Mutation trials on a minibinder against a DUF3168 domain-containing protein

The target is a DUF3168 domain-containing protein from Nocardiaceae.

Target sequence: MPTYPAPGEFPDFEQFMVDLFTPTATTVTTLPATSADLQSTLPLIWVRTTGGTLDINAITYKAKVSVVAFGTTRAQAQQLSVQIRTAMLGAPANRVNGVLVDYTEEIAAEEPKFHPPILRRGRGLTEVPDLDPLNQMVEVAFSIEARRQ

Starting binder sequence: MSKRELLEKALRVVKEAIKDLKDFSASIEGDELVVRKGDKIFRADELDVYPFEGYPYISVNLIQEKEGYVNKILVDIIGDKYINIKFREIPKAQ

Predicted structure:
């Protein structure tokens, strides 16, 4: 069962995203430990906070978050990414398991590229993409603004 | 603080926040805080109150539903004064 902050605290943004995206696909905050385990859980959405700022009066937090769609095919990962954008950008219109965020916005991904090794060996542009489930992913980054709740 | 007292406090503060804005008005209609801007009607989704450093903090979320979008007015109140007023347009999911 998810937990939410007590009144007067900012939301747990990772749990918020789990609640938001679970209707779409299995959503986790920690990737499975191995590629085989990841393969067996597809399609999968991986969510994490990547930073954030508190406004000057300590009322509004603006979190930065990363959402990665993993698919059994590239097409599925892309379709998941569309669903993720729709759900996240619409999230402030309604409560999500009791949590009401104020605003969301898509932002540029700030992390270095995440490219797990491909089994054919090598890290270059000549690796065999789209045959490995880790190459079938799409990352979308957002900011989430929320007041204490 | 009773729901009515919360509404009346929020109304006073919201009126102060919008007093210089053209075509805005605020009122309590039934048990609901309402802000009007011309033909647009924004209704409070819920008023939440929390302790904040010795003062009540009141979180105001006023909503106008329209086709495909939700428009929001967000007001932050500490004590008897507004801190922020923000306007947001949110596309509906699906």
């Amino acid at each position: 069962m998810p937990t939410y902050p007590a009144p007067g605290e900012f939301p747990d943004f990772e749990q918020f995203m789990v609640d938001l995206f679970t209707p779409t696909a299995t959503t986790v905050t920690t990737l499975p430990a191995t590629s085989a385990d990841l393969q067996s859980t597809l399609p999968l959405i991986w969510v994490r906070t990547t930073g954030g700022t508190l406004d000057i009066n300590a009322i509004t937090y603006k979190a930065k978050v990363s959402v990665v769609a993993f698919g059994t095919t590239r097409a599925q990962a892309q379709q998941l990414s569309v669903q993720i954008r729709t759900a996240m950008l619409g999230a402030p219109a309604n409560r999500v398991n009791g949590v009401l965020v104020d605003y969301t916005e898509e932002i540029a991904a700030e992390e270095p590229k995440f490219h797990p090794p491909i089994l054919r060996r090598g890290r270059g542009l000549t690796e065999v993409p789209d045959l490995d489930p880790l190459n079938q992913m799409v990352e979308v980054a957002f900011s989430i603004e929320a007041r204490r709740q | 603080m009773s729901k009515r007292e919360l509404l009346e406090k929020a109304l006073r503060v919201v009126k102060e926040a919008i007093k210089d804005l053209k075509d805005f008005s605020a009122s309590i209609e039934g048990d609901e805080l309402v802000v009007r801007k011309g033909d647009k009607i924004f209704r409070a989704d819920e008023l939440d109150v929390y302790p904040f450093e010795g003062y009540p903090y009141i979180s105001v979320n006023l909503i106008q539903e329209k086709e495909g979008y939700v428009n929001k007015i967000l007001v932050d109140i500490i004590g008897d004064k507004y801190i922020n007023i923000k306007f947001r347009e949110i596309p509906k999911a699906q």

Every structure and every effect on binding described here is a computed prediction, not a measurement.

Trial 1 makes the mutations Asp45Gln, Tyr57Glu, Arg88Trp and Ala93Val in the starting binder. Asp45 forms a salt bridge with target Arg95, Tyr57 rests against target Ile59, and Ala93 touches target Thr86. Arg88 lies against target Tyr103 and pairs with target Glu145. The set is computed to be strongly unfavorable, so the starting design remains the running best. The variant has no reliable placement on the target. Removing charge pairs while putting an acid against a hydrophobic residue may explain this, but no single mutation can be blamed.

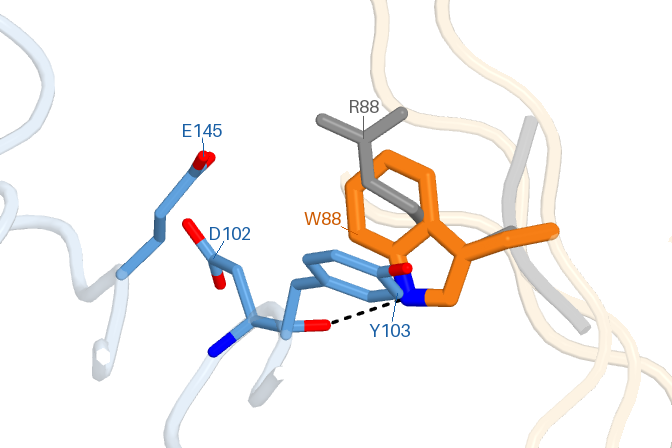
Arg88Trp beside target Asp102, Tyr103 and Glu145, with the old side chain in gray, the new one in orange and target residues in blue. Throughout, dashed lines are the polar contacts of just the one model drawn; a bond that most other predictions lack is treated as absent in the text.

Trial 2 combines Tyr57Leu, Val70Tyr, Asp76Leu and Ala93Tyr. Binder Tyr57 and Asp76 both touch target Ile59, and Asp76 also forms a salt bridge with target Arg147. Binder Val70 meets target Ala93, while the binder's own Ala93 meets target Thr86. These mutations are expected to hurt binding and are dropped. The modelled complex is too uncertain to show new contacts. Leucine cannot pair with an arginine, and the tyrosines may be too large for their sites, though these effects are not separated.

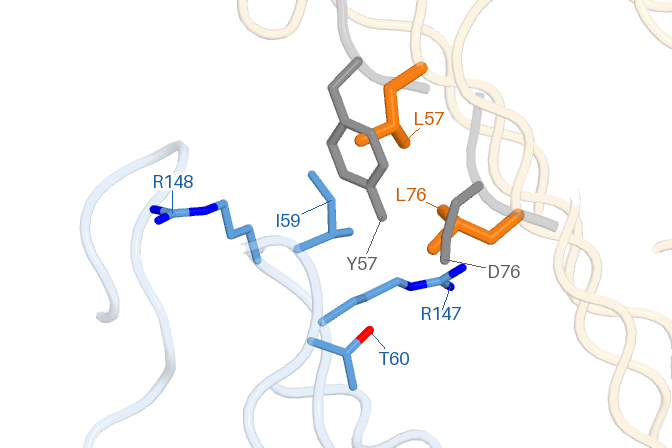
Asp76Leu and Tyr57Leu with target Ile59, Thr60, Arg147 and Arg148.

Trial 3 introduces Glu46Ser, Phe52Tyr, Ser59Asp and Lys72His. On the target, binder Glu46 pairs with Arg95, Phe52 leans on Arg148, and Ser59 hydrogen-bonds to Arg147. Binder Lys72 hydrogen-bonds to the backbone of target Pro92, Val101 and Asp102. The combination is predicted to impair binding severely, and the running best stands. No dependable binding arrangement emerges. One possible cause is that histidine, shorter and usually neutral, cannot reach backbone oxygens as lysine does.

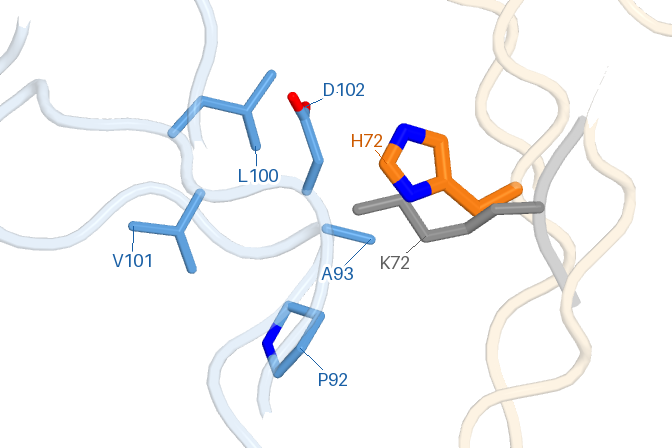
Lys72His with target Pro92, Ala93, Leu100, Val101 and Asp102.

Trial 4 tests Tyr57Glu, Val60His, Asp76Phe and Pro91Leu. Binder Tyr57 and Asp76 flank target Ile59, with Asp76 also paired to target Arg147. Binder Val60 makes a backbone hydrogen bond to that arginine, and Pro91 sits against target Leu89. A large unfavorable effect is computed, and nothing is kept. The binder again finds no convincing position. As in trial 2, both Tyr57 and Asp76 are replaced, which suggests that at least one of them matters.

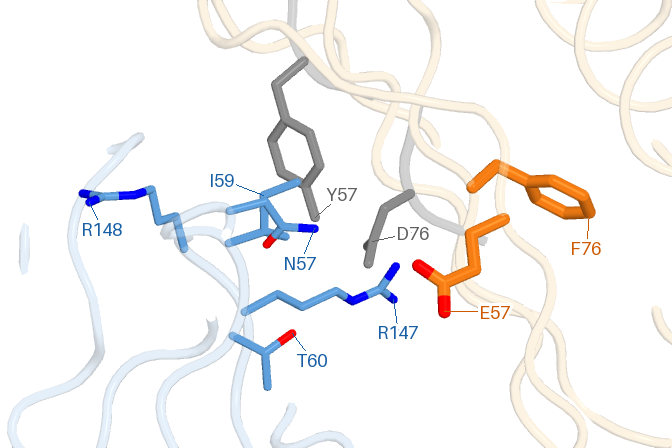
Asp76Phe and Tyr57Glu, laid onto the earlier design's pose, with target Asn57, Ile59, Thr60, Arg147 and Arg148.

Trial 5 brings together Glu46Asp, Tyr50Phe, Val60Ala and Val70Gln. Binder Glu46 pairs with target Arg95, and Tyr50 lies against target Pro7, Gly8, Arg148 and Gln149. Binder Val60 has its backbone hydrogen bond to target Arg147, and Val70 touches target Ala93. Predicted binding is essentially unchanged, so the starting design stays. Binder Asp46 keeps the salt bridge, and Ala60 keeps the backbone bond, which needs no particular side chain. Phe50 has no stable contact, while Gln70 adds a hydrogen bond to the backbone of target Ala93. The loss and the gain may cancel, or both may be minor.

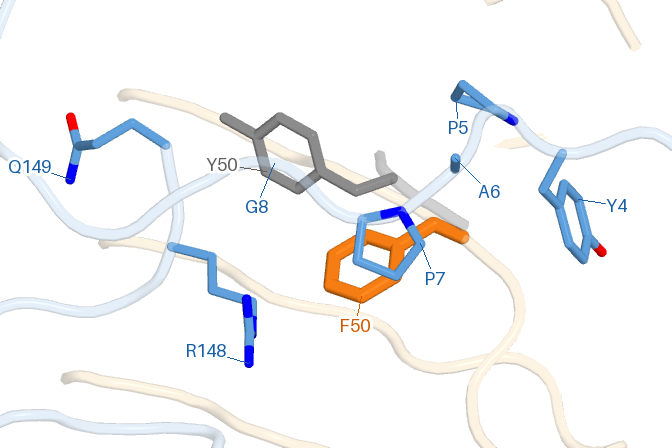
Tyr50Phe with target Tyr4, Pro5, Ala6, Pro7, Gly8, Arg148 and Gln149.

Trial 6 makes Glu46Ser alone, at the binder glutamate that pairs with target Arg95. The mutation is predicted to improve binding, and the variant becomes the running best. Ser46 only grazes target Arg95 and Leu100, so the contacts do not explain the gain. Binder Asp45 and Asp48 are close by, and thinning this acidic cluster may ease repulsion within the binder. The result also suggests that the trouble in trial 3 comes from its other mutations.

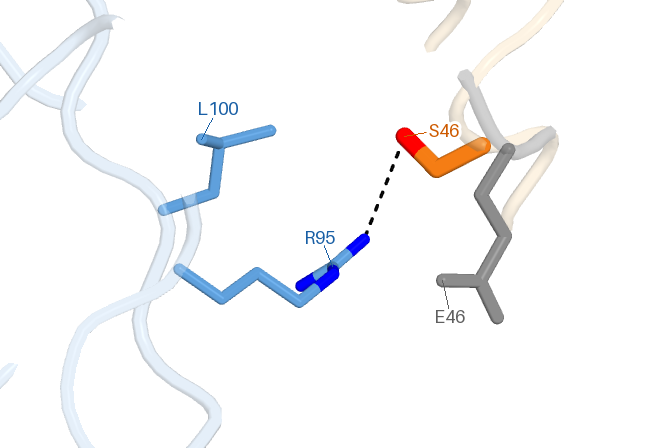
Glu46Ser with target Arg95 and Leu100.

Trial 7 is Lys72Tyr, replacing the binder lysine that hydrogen-bonds to the target backbone around Pro92. This is expected to hurt binding badly and is not carried forward. The single mutation is enough to leave the binder without a trustworthy docked position. Lysine offers backbone oxygens a charged hydrogen-bond donor on a slender, flexible chain, a role that a rigid aromatic ring probably cannot fill.

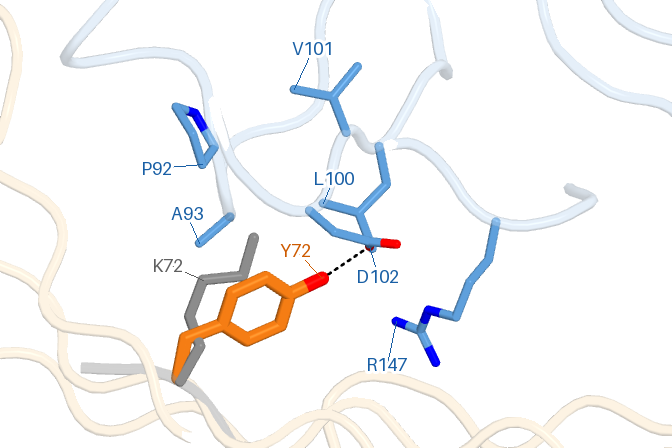
Lys72Tyr with target Pro92, Ala93, Leu100, Val101, Asp102 and Arg147.

Trial 8 applies Ser59Gln, Leu74Tyr, Ile85Leu and Phe87Leu. Binder Ser59 hydrogen-bonds to target Arg147, and Leu74 lies against target Asp102 and Arg147. Binder Ile85 and Phe87 have no lasting contact with the target. The set is computed to be favorable, and all of it joins Glu46Ser in the running best. Binder Gln59 lies along target Arg147 and hydrogen-bonds to the backbone of target Arg148. Tyr74 keeps the leucine's contacts and adds a hydrogen bond to the backbone of target Asp102. Both new leucines stay out of the interface.

Neighboring contacts shift too. Binder Asp48 holds the salt bridge with target Arg95 while Asp45 lets go, and Pro51 meets target Pro7. Binder Asn61 leaves target Leu100 to hydrogen-bond with target Arg147, as Val60 loses its bond there. Longer polar side chains reaching the target backbone are a plausible source of the gain, but the credit belongs to the set.

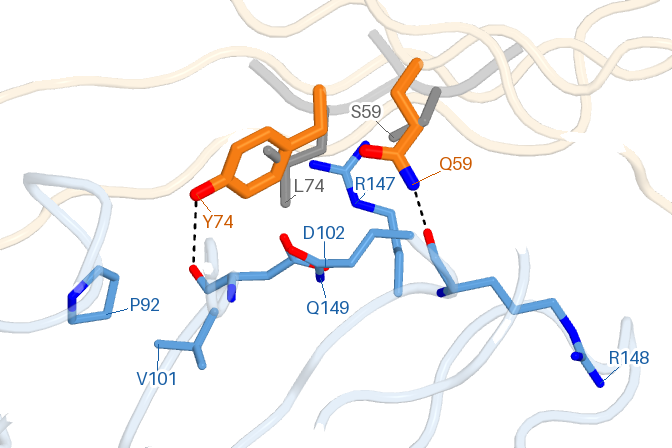
Leu74Tyr and Ser59Gln with target Pro92, Val101, Asp102, Arg147, Arg148 and Gln149.

Trial 9 makes Ile63Arg, where the binder isoleucine just brushes target Ala93. The mutation is expected to help binding and is carried into the running best. Arg63 hydrogen-bonds to the backbone of target Ala93 and to target Asn94. Its length and its donor groups likely let it engage a polar stretch to which isoleucine can offer no side-chain hydrogen bond.

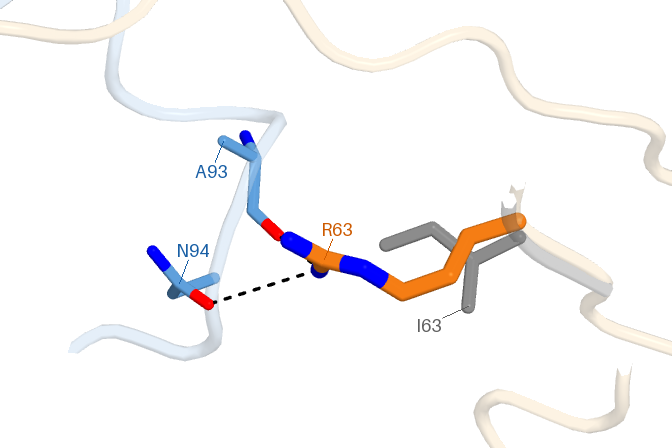
Ile63Arg with target Ala93 and Asn94.

Trial 10 combines Val70Thr, Lys72Ala, Ile83Leu and Lys86Arg. In the running best, binder Val70 is in faint contact with target Ala93, and Lys72 hydrogen-bonds to the backbone of target Pro92 and Ala93. Binder Ile83 rests on target Asn57 and Ile59, while Lys86 hydrogen-bonds to target Thr60 and pairs with target Glu145. Together the mutations are predicted to impair binding sharply, and they are discarded. Thr70 and Ala72 hardly reach target Ala93, and Leu83 retains only target Asn57. Arg86 pairs with target Asp102 and Glu145 but comes near the like charge of target Arg147. Binder Ile90 also slips off target Ala93 and Tyr103. Given trial 7, losing Lys72 is a likely contributor.

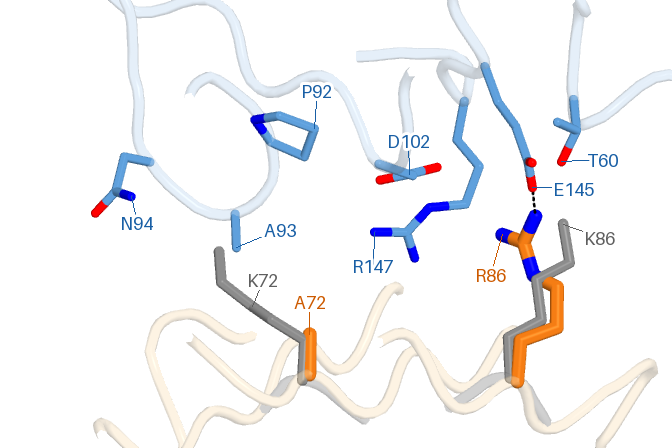
Lys86Arg and Lys72Ala with target Thr60, Pro92, Ala93, Asn94, Asp102, Glu145 and Arg147.

Trial 11 is Gln64Asn, at a binder position with no consistent target contact. The computed effect is neutral, and the running best keeps its glutamine. Asn64 also stays clear of the target, so shortening this amide side chain probably has little to disturb.

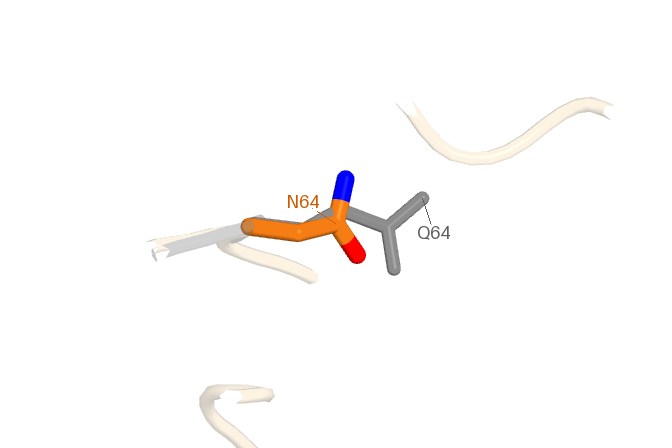
Gln64Asn, with no target residue close enough to be drawn.

Trial 12 tests Gln59Trp. The binder glutamine runs along target Arg147 and hydrogen-bonds to the backbone of target Arg148. The exchange is computed to be highly unfavorable, so Gln59 stays. Trp59 touches target Leu100, Arg147 and Gln149 but lacks the backbone hydrogen bond. Binder Ser46 loses a hydrogen bond that it makes to target Arg95 in the running best, and Pro51 leaves target Pro7. The broad ring seems to unsettle its neighbors without replacing the polar link.

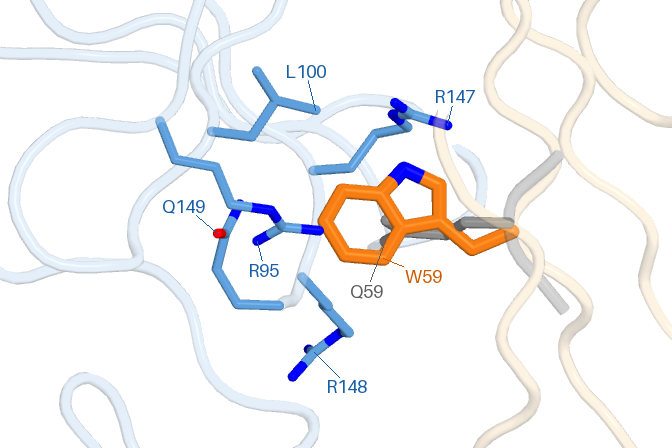
Gln59Trp with target Arg95, Leu100, Arg147, Arg148 and Gln149.

Trial 13 introduces Phe52Met, Tyr57Lys, Ile90Val and Ala93Phe. Binder Phe52 and Tyr57 cover target Ile59 and Arg148, with Phe52 also on target Ala58. Binder Ile90 lies over target Gly90, Pro92, Ala93 and Tyr103, and binder Ala93 skims target Thr86 and Gly90. The variant is expected to hurt binding greatly and is set aside. Met52 and Lys57 make only glancing contacts, Val90 no longer reaches target Tyr103, and Phe93 rests on target Gly90. Binder Ser46 and Asp48 release target Arg95, and Lys72 loses its bond to target Ala93. Reduced aromatic and hydrophobic coverage may loosen the whole interface.

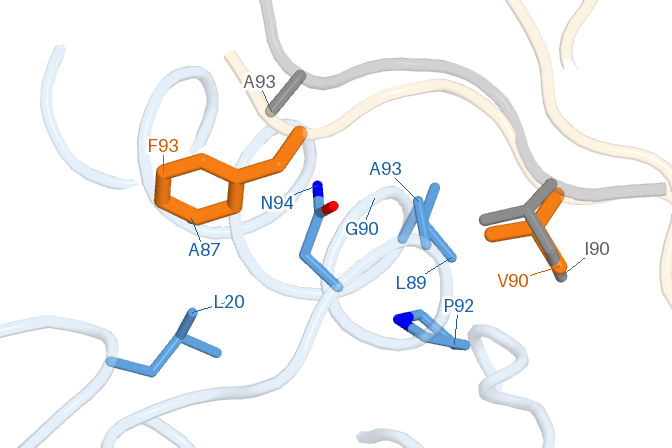
Ile90Val and Ala93Phe with target Leu20, Ala87, Leu89, Gly90, Pro92, Ala93 and Asn94.

Trial 14 makes Asn84Leu, where the binder asparagine lightly touches target Asp55, Asn57 and Thr60. The prediction is that it impairs binding by a wide margin, and Asn84 is retained. Leu84 has no persistent target contact, and binder Tyr50 gains one with target Gly8. These small shifts do not account for so large an effect, although a hydrophobic side chain may be a poor neighbor for this polar patch.

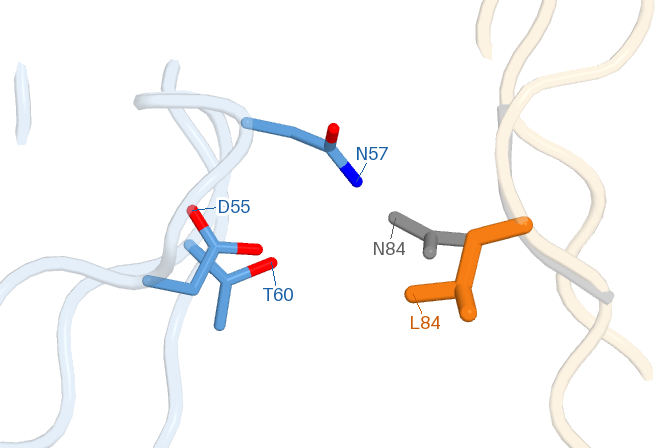
Asn84Leu with target Asp55, Asn57 and Thr60.

Trial 15 groups Val70Tyr, Arg88Leu, Pro91Val and Ala93Thr. Binder Val70 grazes target Ala93, and Arg88 lies against target Tyr103 while pairing with target Glu145. Binder Pro91 meets target Leu89, and binder Ala93 brushes target Thr86 and Gly90. The group is computed to be very unfavorable, leaving the running best unchanged. Tyr70 settles against target Pro92 and Ala93, Leu88 touches only target Asp102, and Val91 and Thr93 lose touch with the target. Binder Lys72 comes off target Ala93, and Tyr74 trades its bond to the target Asp102 backbone for one to target Glu145. The missing salt bridge and possible crowding of Lys72 by Tyr70 could each contribute.

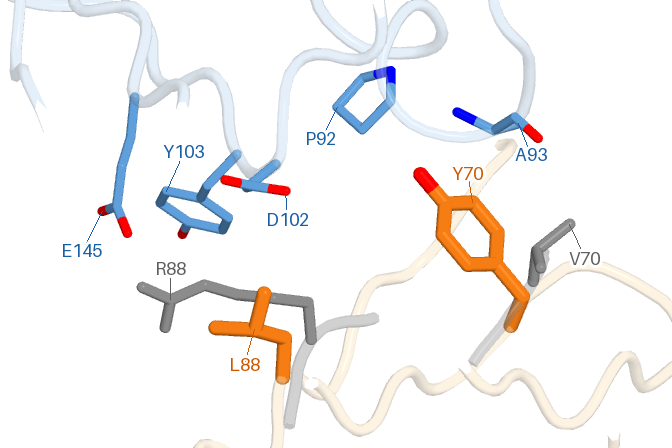
Arg88Leu and Val70Tyr with target Pro92, Ala93, Asp102, Tyr103 and Glu145.

Trial 16 is Gln59Ala, at the binder glutamine that contacts target Arg147 and the backbone of target Arg148. It is predicted to impair binding heavily and is not adopted. Ala59 scarcely reaches target Arg147 and makes no hydrogen bond. Binder Pro51 again leaves target Pro7, while Tyr50 picks up target Gly8. Since both a larger and a smaller side chain fare poorly, this site probably rewards glutamine's reach and hydrogen bonding together.

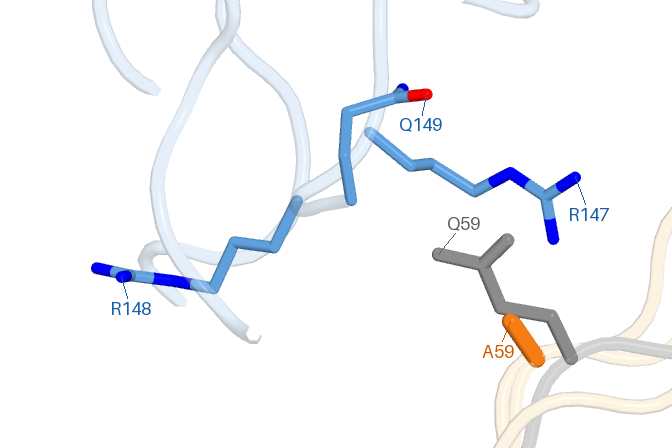
Gln59Ala with target Arg147, Arg148 and Gln149.

The best design overall is the one from trial 9, carrying Glu46Ser, Ser59Gln, Ile63Arg, Leu74Tyr, Ile85Leu and Phe87Leu. It is predicted to bind far better than the starting design, and its interface is modelled with confidence.

Final binder sequence: MSKRELLEKALRVVKEAIKDLKDFSASIEGDELVVRKGDKIFRADSLDVYPFEGYPYIQVNLRQEKEGYVNKIYVDIIGDKYINLKLREIPKAQ

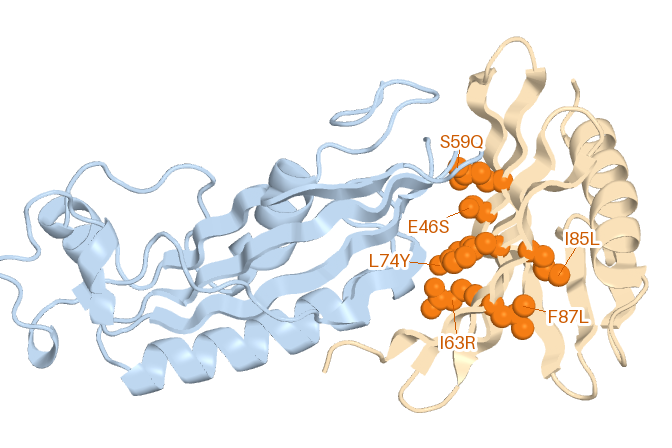
The whole final complex, with the target in pale blue, the binder in pale orange and the side chains that differ from the start as orange spheres.

Against this target, the predictions favor a binder whose strands present long hydrogen-bond donors to exposed backbone. Single mutations give the clearest support to binder Lys72 at target Pro92 and Ala93, Arg63 at target Ala93 and Asn94, and Gln59 at target Arg148. They also favor serine over glutamate at binder position 46, beside the Asp48 that pairs with target Arg95, and asparagine over leucine at binder position 84.

The remaining preferences rest on grouped mutations and modelled contacts, so they are less certain. Target Arg147 is met by the acid of binder Asp76, the amide of Asn61 and the ring of Tyr74, which also bonds to the target Asp102 backbone. Target Glu145 takes positive partners, binder Lys86 and Arg88. Aromatic or hydrophobic side chains at binder positions 52, 57, 78 and 83 cover target Ile59. Binder Ile90 and Pro91 cover the target surface around Leu89, Pro92 and Tyr103, and binder Tyr50 and Pro51 rest on target Pro7.

The predictions argue against replacing binder Lys72 or Gln59 with a bulky ring or an alanine, and against making position 84 hydrophobic. More tentatively, they discourage removing the charges of binder Asp76 and Arg88 or putting a charged residue in place of Tyr57.